Designing a minibinder for a histidine-containing phosphotransfer protein

The starting design is a 63-residue, three-helix minibinder that rests its first and third helices against a histidine-containing phosphotransfer protein from Rhodamnia argentea. All structures and effects on binding here are computed predictions, not measurements.

Target: MEKQFSFNLELPEIFDFHLDFLNFKNTENQVQLKYGPFLVNPQIIRQQRGLLQEYVQSLLGEGIINDQFASVQTLKSADEPDAIIKLITSYFVDVEAVLSELTRSIDSSEADFDQLAAQANTIKEKSLCIGAEHMKLACENLIRACEEKQGRKFSQALDWMKLEFAQTQDKLDAVVQMQMEKRILRLGSKGPK

Starting design: MSILLLLMARLLRRAMRTMSPRDRRRARRRYNAIRNYLEESGDEDEDEVIIYVVDFRRFLRRL

The two are predicted to dock like this:
């Protein structure tokens, strides 16, 4: 197909077209990451990188993440090109597991606030490592509620944390998607593996 | 490889919250087909796995 892409297309639409081309090769029971006569334009790769960087900067400005997130992005680029993808995914899985357990603990009449605080501290430590600032603050609030040993304050703090986690998930899901798309576009510009 | 499969499983769970029972079955079937293929292959390149993950997310958005 000789149809040229126009710059009046949105960047996600341009990426979707490239992905369809790659996926077609894969679904014909032939694993081929060749890109034939359709070469990935280096400007598209630069646009994707710029979009990702602009989005991360907006999250920094909102306070969803802090400078630790940018440091983690930089430090994990050389040997594991999808390390940030796995790090964010692992973080979500770990937080979901702990939130589930904390929720079940509210339904129990045997609340152990020292154990609940320890679980909240686990999420706080993981949030610090990845630079999830709003999650860290929510964890601190939950830990304070545990120290006060009041079930109602604990429930309110847990609801707040669930809201912050939902927002953090939505924002970082977009980072994961953009990182995967960047990786796929780079496959189109590389020689044989 | 298990982390990328966990990513797919997480994408499925989040998408199914707003799906009809019919679309949930379609989404789960696609997930299982991809998972079984990747587990049967055993040694797939992570680049190929990432292509399947992105394709799966696009599939879910179209339901």
């Amino acid at each position: 197909m000789e149809k040229q892409f126009s710059f009046n297309l949105e960047l996600p639409e341009i990426f979707d077209f490239h992905l369809d081309f790659l996926n077609f090769k894969n679904t014909e029971n032939q694993v081929q990451l060749k890109y034939g006569p359709f070469l990935v334009n280096p400007q598209i790769i630069r646009q994707q990188r710029g979009l990702l960087q602009e989005y991360v900067q907006s999250l920094l400005g909102e306070g969803i993440i802090n400078d630790q997130f940018a440091s983690v992005q930089t430090l994990k680029s050389a040997d594991e090109p999808d390390a940030i993808i796995k790090l964010i995914t692992s973080y979500f899985v770990d937080v979901e597991a702990v939130l589930s357990e904390l929720t079940r603990s509210i339904d129990s009449s045997e609340a152990d606030f020292d154990q609940l605080a320890a679980q909240a501290n686990t999420i706080k430590e993981k949030s610090l490592c990845i630079g999830a600032e709003h999650m860290k603050l929510a964890c601190e609030n939950l830990i304070r509620a545990c120290e006060e040993k009041q079930g109602r304050k604990f429930s309110q703090a847990l609801d707040w944390m669930k809201l912050e986690f939902a927002q953090t998930q939505d924002k970082l899901d977009a980072v994961v998607q953009m990182q995967m798309e960047k990786r796929i576009l780079r496959l189109g510009s590389k020689g044989p593996k | 490889m298990s982390i990328l499969l966990l990513l797919m499983a997480r994408l499925l769970r989040r998408a199914m919250r707003t799906m009809s029972p019919r679309d949930r079955r379609r989404a789960r079937r696609r997930y299982n087909a991809i998972r079984n293929y990747l587990e049967e292959s055993g040694d797939e390149d992570e680049d190929e796995v990432i292509i399947y993950v992105v394709d799966f997310r696009r599939f879910l958005r179209r339901l």

On helix 1, the binder's I3 and L7 lie against the target's T89, while its R10, R13 and R14 pair with the target's acidic E96, D170 and D173. On helix 3, the binder's I50, I51, V53 and V54 cover the patch around the target's M180 and I184. Every substitution is in the binder, and each mutant is compared with the parent, the best design so far.

What happens when L4I and I50V are made together?

Result: Predicted binding is much weaker. L4 only grazes the target, whereas I50 rests against the target's M180, R183 and I184. Valine may cover that patch less well, but the mutant cannot be placed reliably, and neither substitution is isolated.

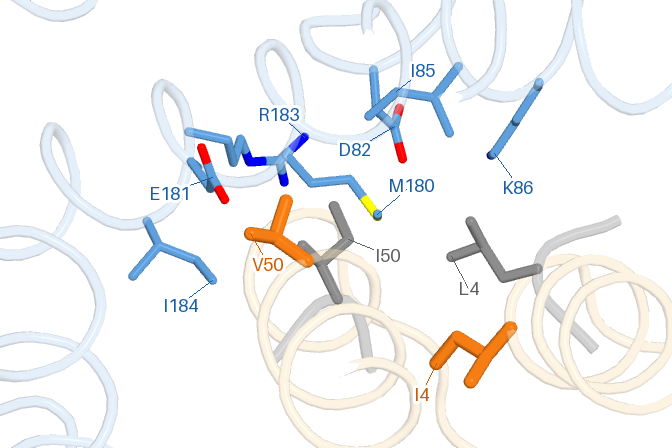
L4I and I50V laid onto the parent's pose near target K86, M180 and R183, with old side chains gray, new ones orange and target residues blue. These views use one predicted model apiece and draw its polar contacts as dashes; the discussion ignores those that don't recur across predictions.

How does I51E fare?

Result: It is predicted to weaken binding greatly. I51 contacts the target's I184, and a charged carboxylate probably suits that nonpolar neighbor poorly. No dependable pose emerges.

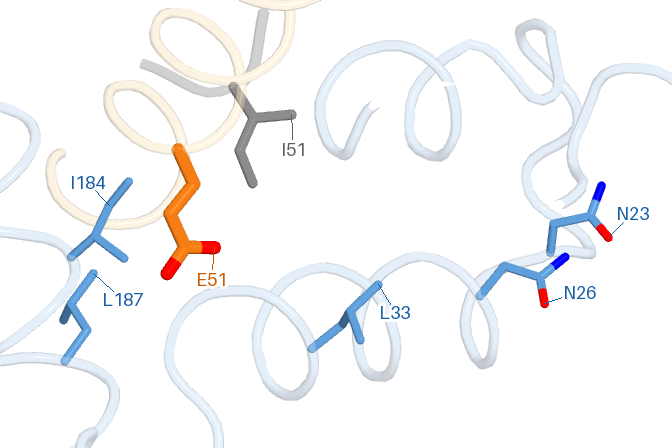
I51E with target L33, I184 and L187.

What does L6F do on helix 1?

Result: The mutant is a poorer predicted binder. L6 merely brushes the target's T89 and V93. The mutant's placement is uncertain, so contacts do not explain the loss.

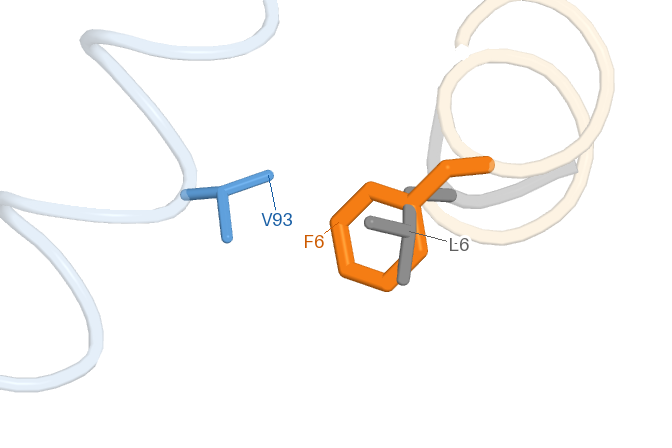
L6F with target V93.

What follows from pairing R10Q with I50V?

Result: Predicted binding is weaker. R10 lies against the target's F92 and forms salt bridges with E96 and D173, which neutral glutamine cannot make. The shorter residue at 50 may also contribute, and the pose is unresolved.

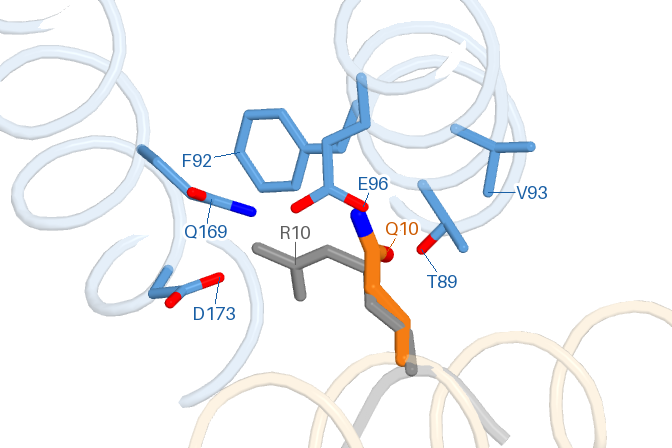
R10Q with target F92, E96 and D173.

How does V54F on helix 3 compare?

Result: It is predicted to strengthen binding and becomes the parent. Valine touches the target's M180 and I184, while phenylalanine meets E181 and I184, perhaps covering the surface more fully. The binder shifts: its V53 leaves the target's M180, its L4 reaches K86, and its R14 gains a hydrogen bond to Q169.

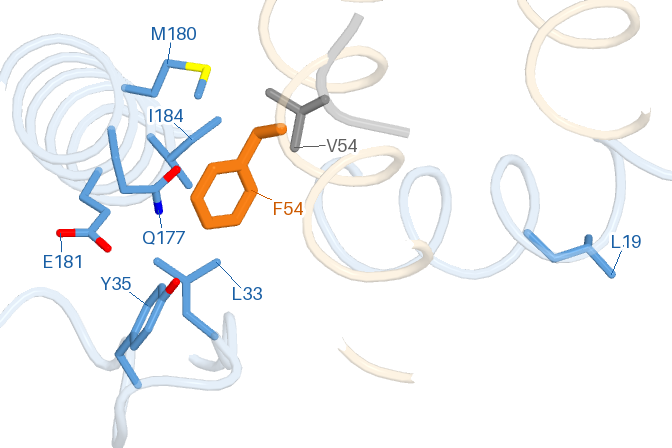
V54F with target M180, E181 and I184.

What is the effect of I50L?

Result: This mutant is expected to be a weaker binder. Both isomers touch the target's M180 and R183, so the contacts offer no explanation. The pose shifts, suggesting that side-chain shape matters here.

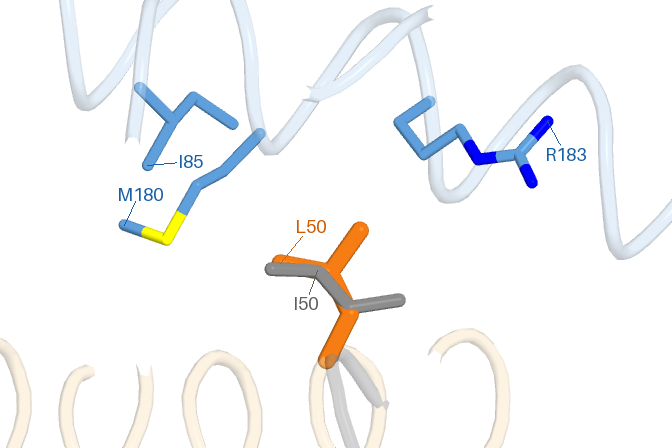
I50L with target I85, M180 and R183, the old binder laid onto the new pose.

How do R10S and L11R act together?

Result: They are predicted to destabilize the complex greatly. Serine cannot reproduce R10's salt bridges to the target's E96 and D173, and L11 has no consistent contact to lose. An arginine one position along apparently cannot compensate, though the mutant's pose is uncertain.

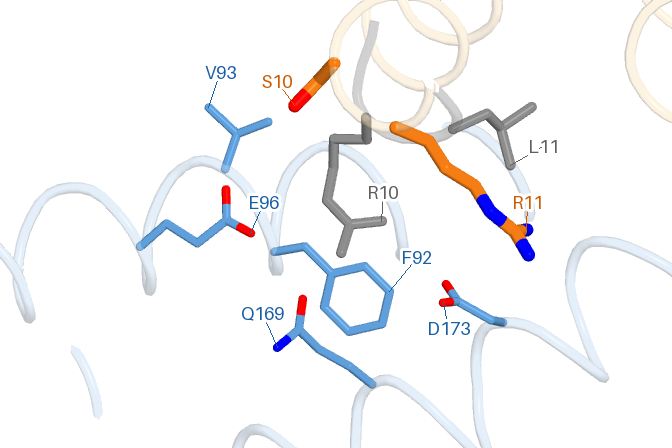
R10S and L11R laid onto the parent's pose near target F92, E96 and D173.

What happens with Y52H and R57S?

Result: Predicted binding is much stronger, and this mutant becomes the parent, retaining F54. Y52 leans on the target's H18. In a shifted pose, H52 sits against the target's F24 and T27, hydrogen bonding to T27 and the F24 backbone. S57 keeps arginine's hydrogen bond to the target's Q177 with less bulk, and the binder's A33 and I34 on helix 2 also reach F24. Engaging this loop plausibly helps, but neither substitution is tested alone.

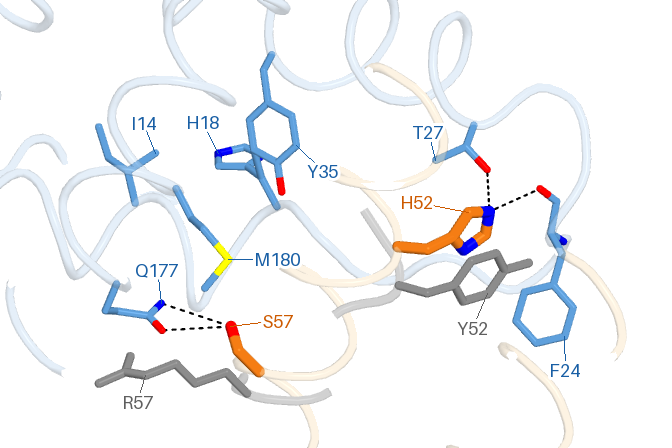
Y52H and R57S with target H18, F24, T27 and Q177.

How does L11R combine with I50L?

Result: The mutant is a far poorer predicted binder. R11 gains a salt bridge to the target's D173 and a hydrogen bond to Q177, but the binder's R10 and R14 both lose their bridges to D173, as though the arginines compete. L50, already unfavorable alone, also loses isoleucine's contact with the target's D82.

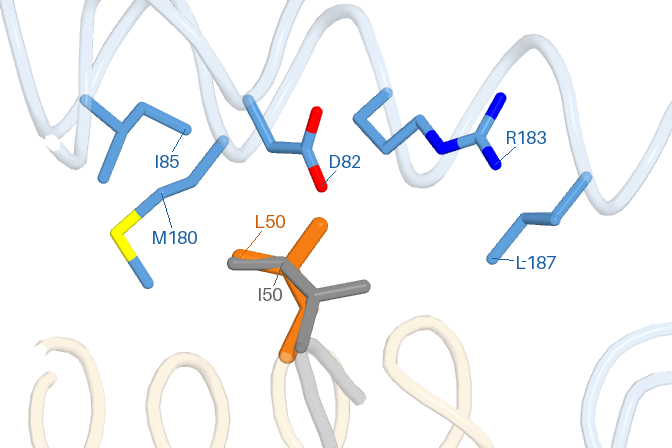
I50L with target D82, M180 and R183.

What do I3Y and L7G do to the complex?

Result: They are predicted to destabilize it severely. I3 rests on the target's K86 and T89, and L7 on T89 and V176. Tyrosine may be too bulky, while glycine removes a side chain and tends to loosen helices. Without a trustworthy pose, both explanations are tentative.

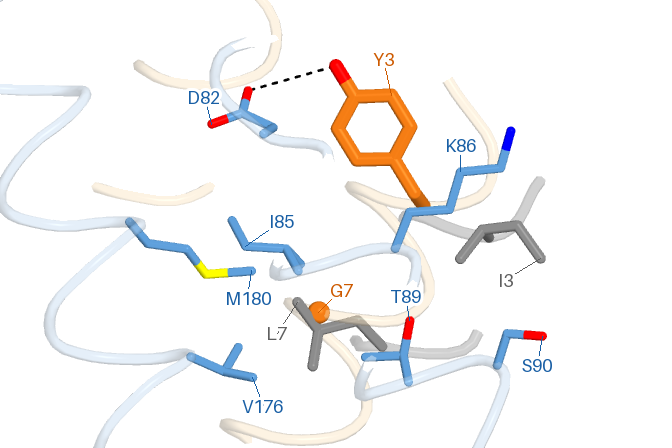
I3Y and L7G with target K86, T89 and V176.

What comes of R10Y together with H52Y?

Result: Predicted binding is far weaker. Y10 touches the target's F92 and V93 and hydrogen bonds to E96 and Q169, but arginine's salt bridges are gone. As the pose shifts, Y52 moves to the target's L22 and L33, giving up histidine's bonds to F24 and T27. Either loss could matter.

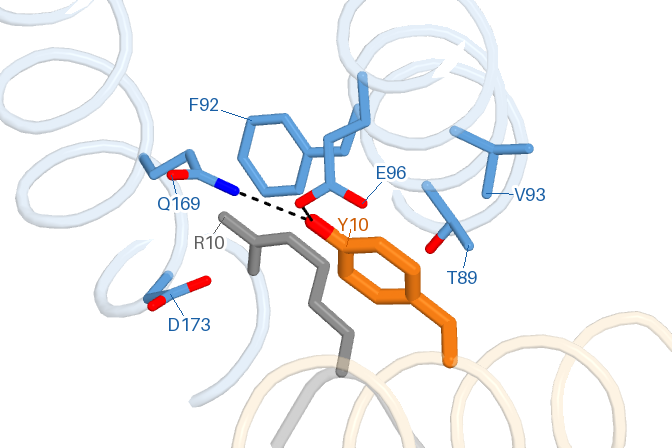
R10Y with target F92, V93, E96 and Q169.

How does R10Q fare alongside I51L?

Result: The mutant is expected to be a much weaker binder. Q10 lies against the target's F92 and V93 without arginine's polar bonds. In the parent, I51 nestles among the target's F21, T27, E28, V31, I184 and L187, whereas leucine gains L19 but loses F21, E28 and L187. Helix 2 also loosens its hold on the target's F24, so several losses may add up.

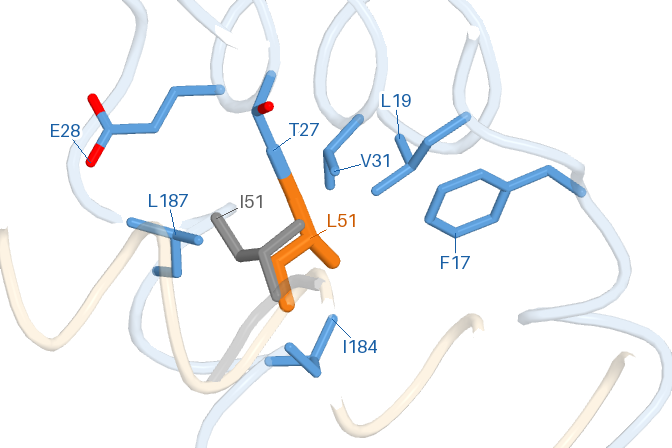
I51L with target L19, T27, V31, I184 and L187.

What does L7V do by itself?

Result: It is predicted to weaken binding sharply. Leucine spans the target's T89 and V176, but valine reaches only T89. The binder's R10 and R14 also lose hydrogen bonds to the target's Q169, and its F54 leaves M180. Leucine's length probably helps seat the whole binder.

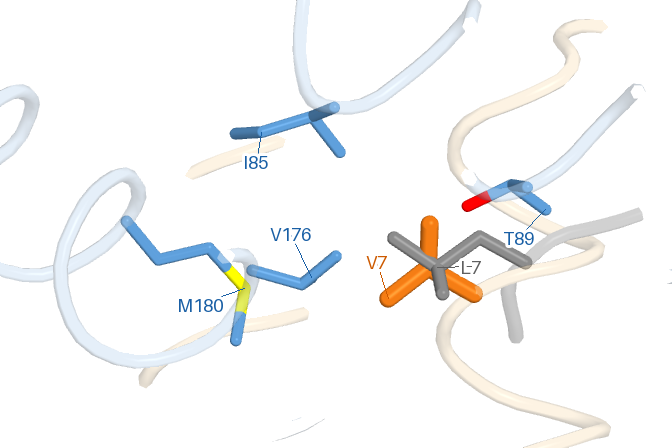
L7V with target T89 and V176.

What is the outcome of L6F with R62Q?

Result: Predicted binding is weaker. F6 settles against the target's V93, which leucine only skims, and Q62 loses arginine's faint contact with the target's D16. These small changes explain little, though L6F is also unfavorable alone in the starting design.

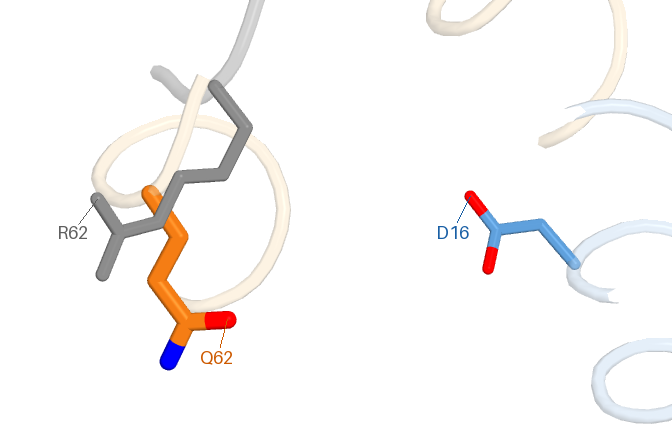
R62Q with target D16.

How do L6V and I50W compare with the parent?

Result: They make a much poorer predicted binder. V6 touches the target's T89, and W50 adds contact with I85 and a hydrogen bond to D82. However, the pose shifts and the binder's L7 loses both T89 and V176. The large ring may push helix 1 out of place, although V6 could share responsibility.

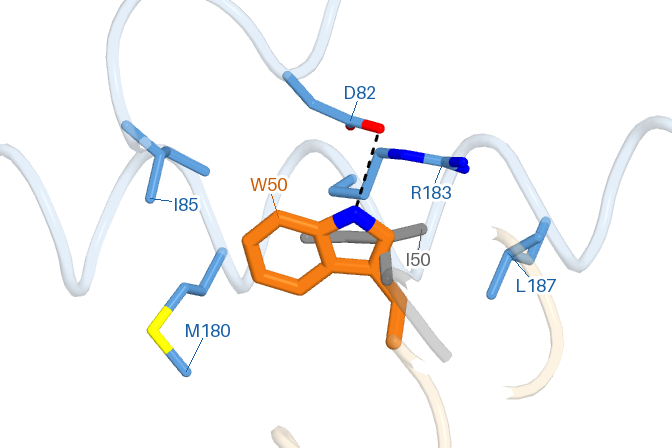
I50W with target D82, I85, M180 and R183.

What happens when L7V accompanies D47E?

Result: Predicted binding is much weaker, with no reliable pose. D47 forms a salt bridge with the target's R183 and sits close to the like-charged E28. Glutamate keeps the charge and adds length, but L7V alone causes a large loss, so D47E cannot be judged.

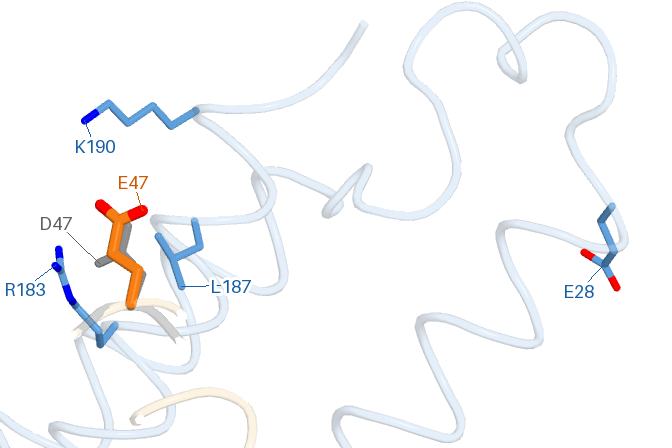
D47E with target E28, R183 and L187.

What do L6E and R58Q do together?

Result: Predicted binding is essentially unchanged, and the parent stays. E6 makes firmer contact than leucine with the target's V93. Q58 stays against the target's F15 but loses arginine's salt bridge to D16. That bridge may be dispensable, or the two effects may cancel.

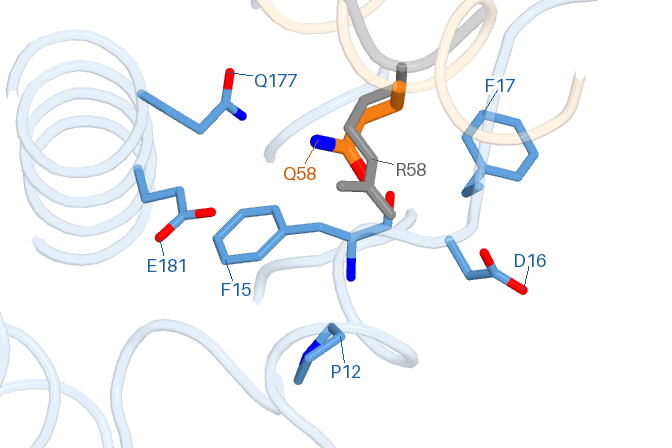
R58Q with target F15 and D16.

The best design carries Y52H, V54F and R57S and is expected to be a much stronger binder than the start, with a confidently modelled interface.

Final design: MSILLLLMARLLRRAMRTMSPRDRRRARRRYNAIRNYLEESGDEDEDEVIIHVFDFSRFLRRL

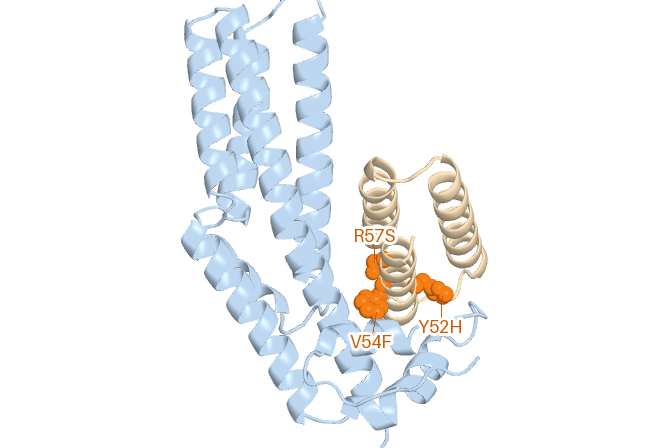
The final complex, with the target pale blue, the binder pale orange and the side chains that differ from the start as orange spheres.

On binder helix 1, the predictions favor leucine at 7, long enough to reach the target's V176, and an arginine cluster at 10, 13 and 14 facing the target's E96, D170 and D173. Every mutant replacing R10 fares worse, though each carries a second substitution.

On helix 3, they favor isoleucine at 50 against the target's M180 and R183, isoleucine at 51 in the pocket by V31 and I184, and phenylalanine at 54 over E181 and I184. Histidine at 52, bonding to the target's F24 and T27, is favored together with serine at 57 beside Q177.

The predictions disfavor shortening binder position 7, a negative charge at 51, leucine at 50 and phenylalanine at 6. Combinations with an extra arginine at 11 or tryptophan at 50 also fare poorly, showing that new contacts can come at the expense of existing ones.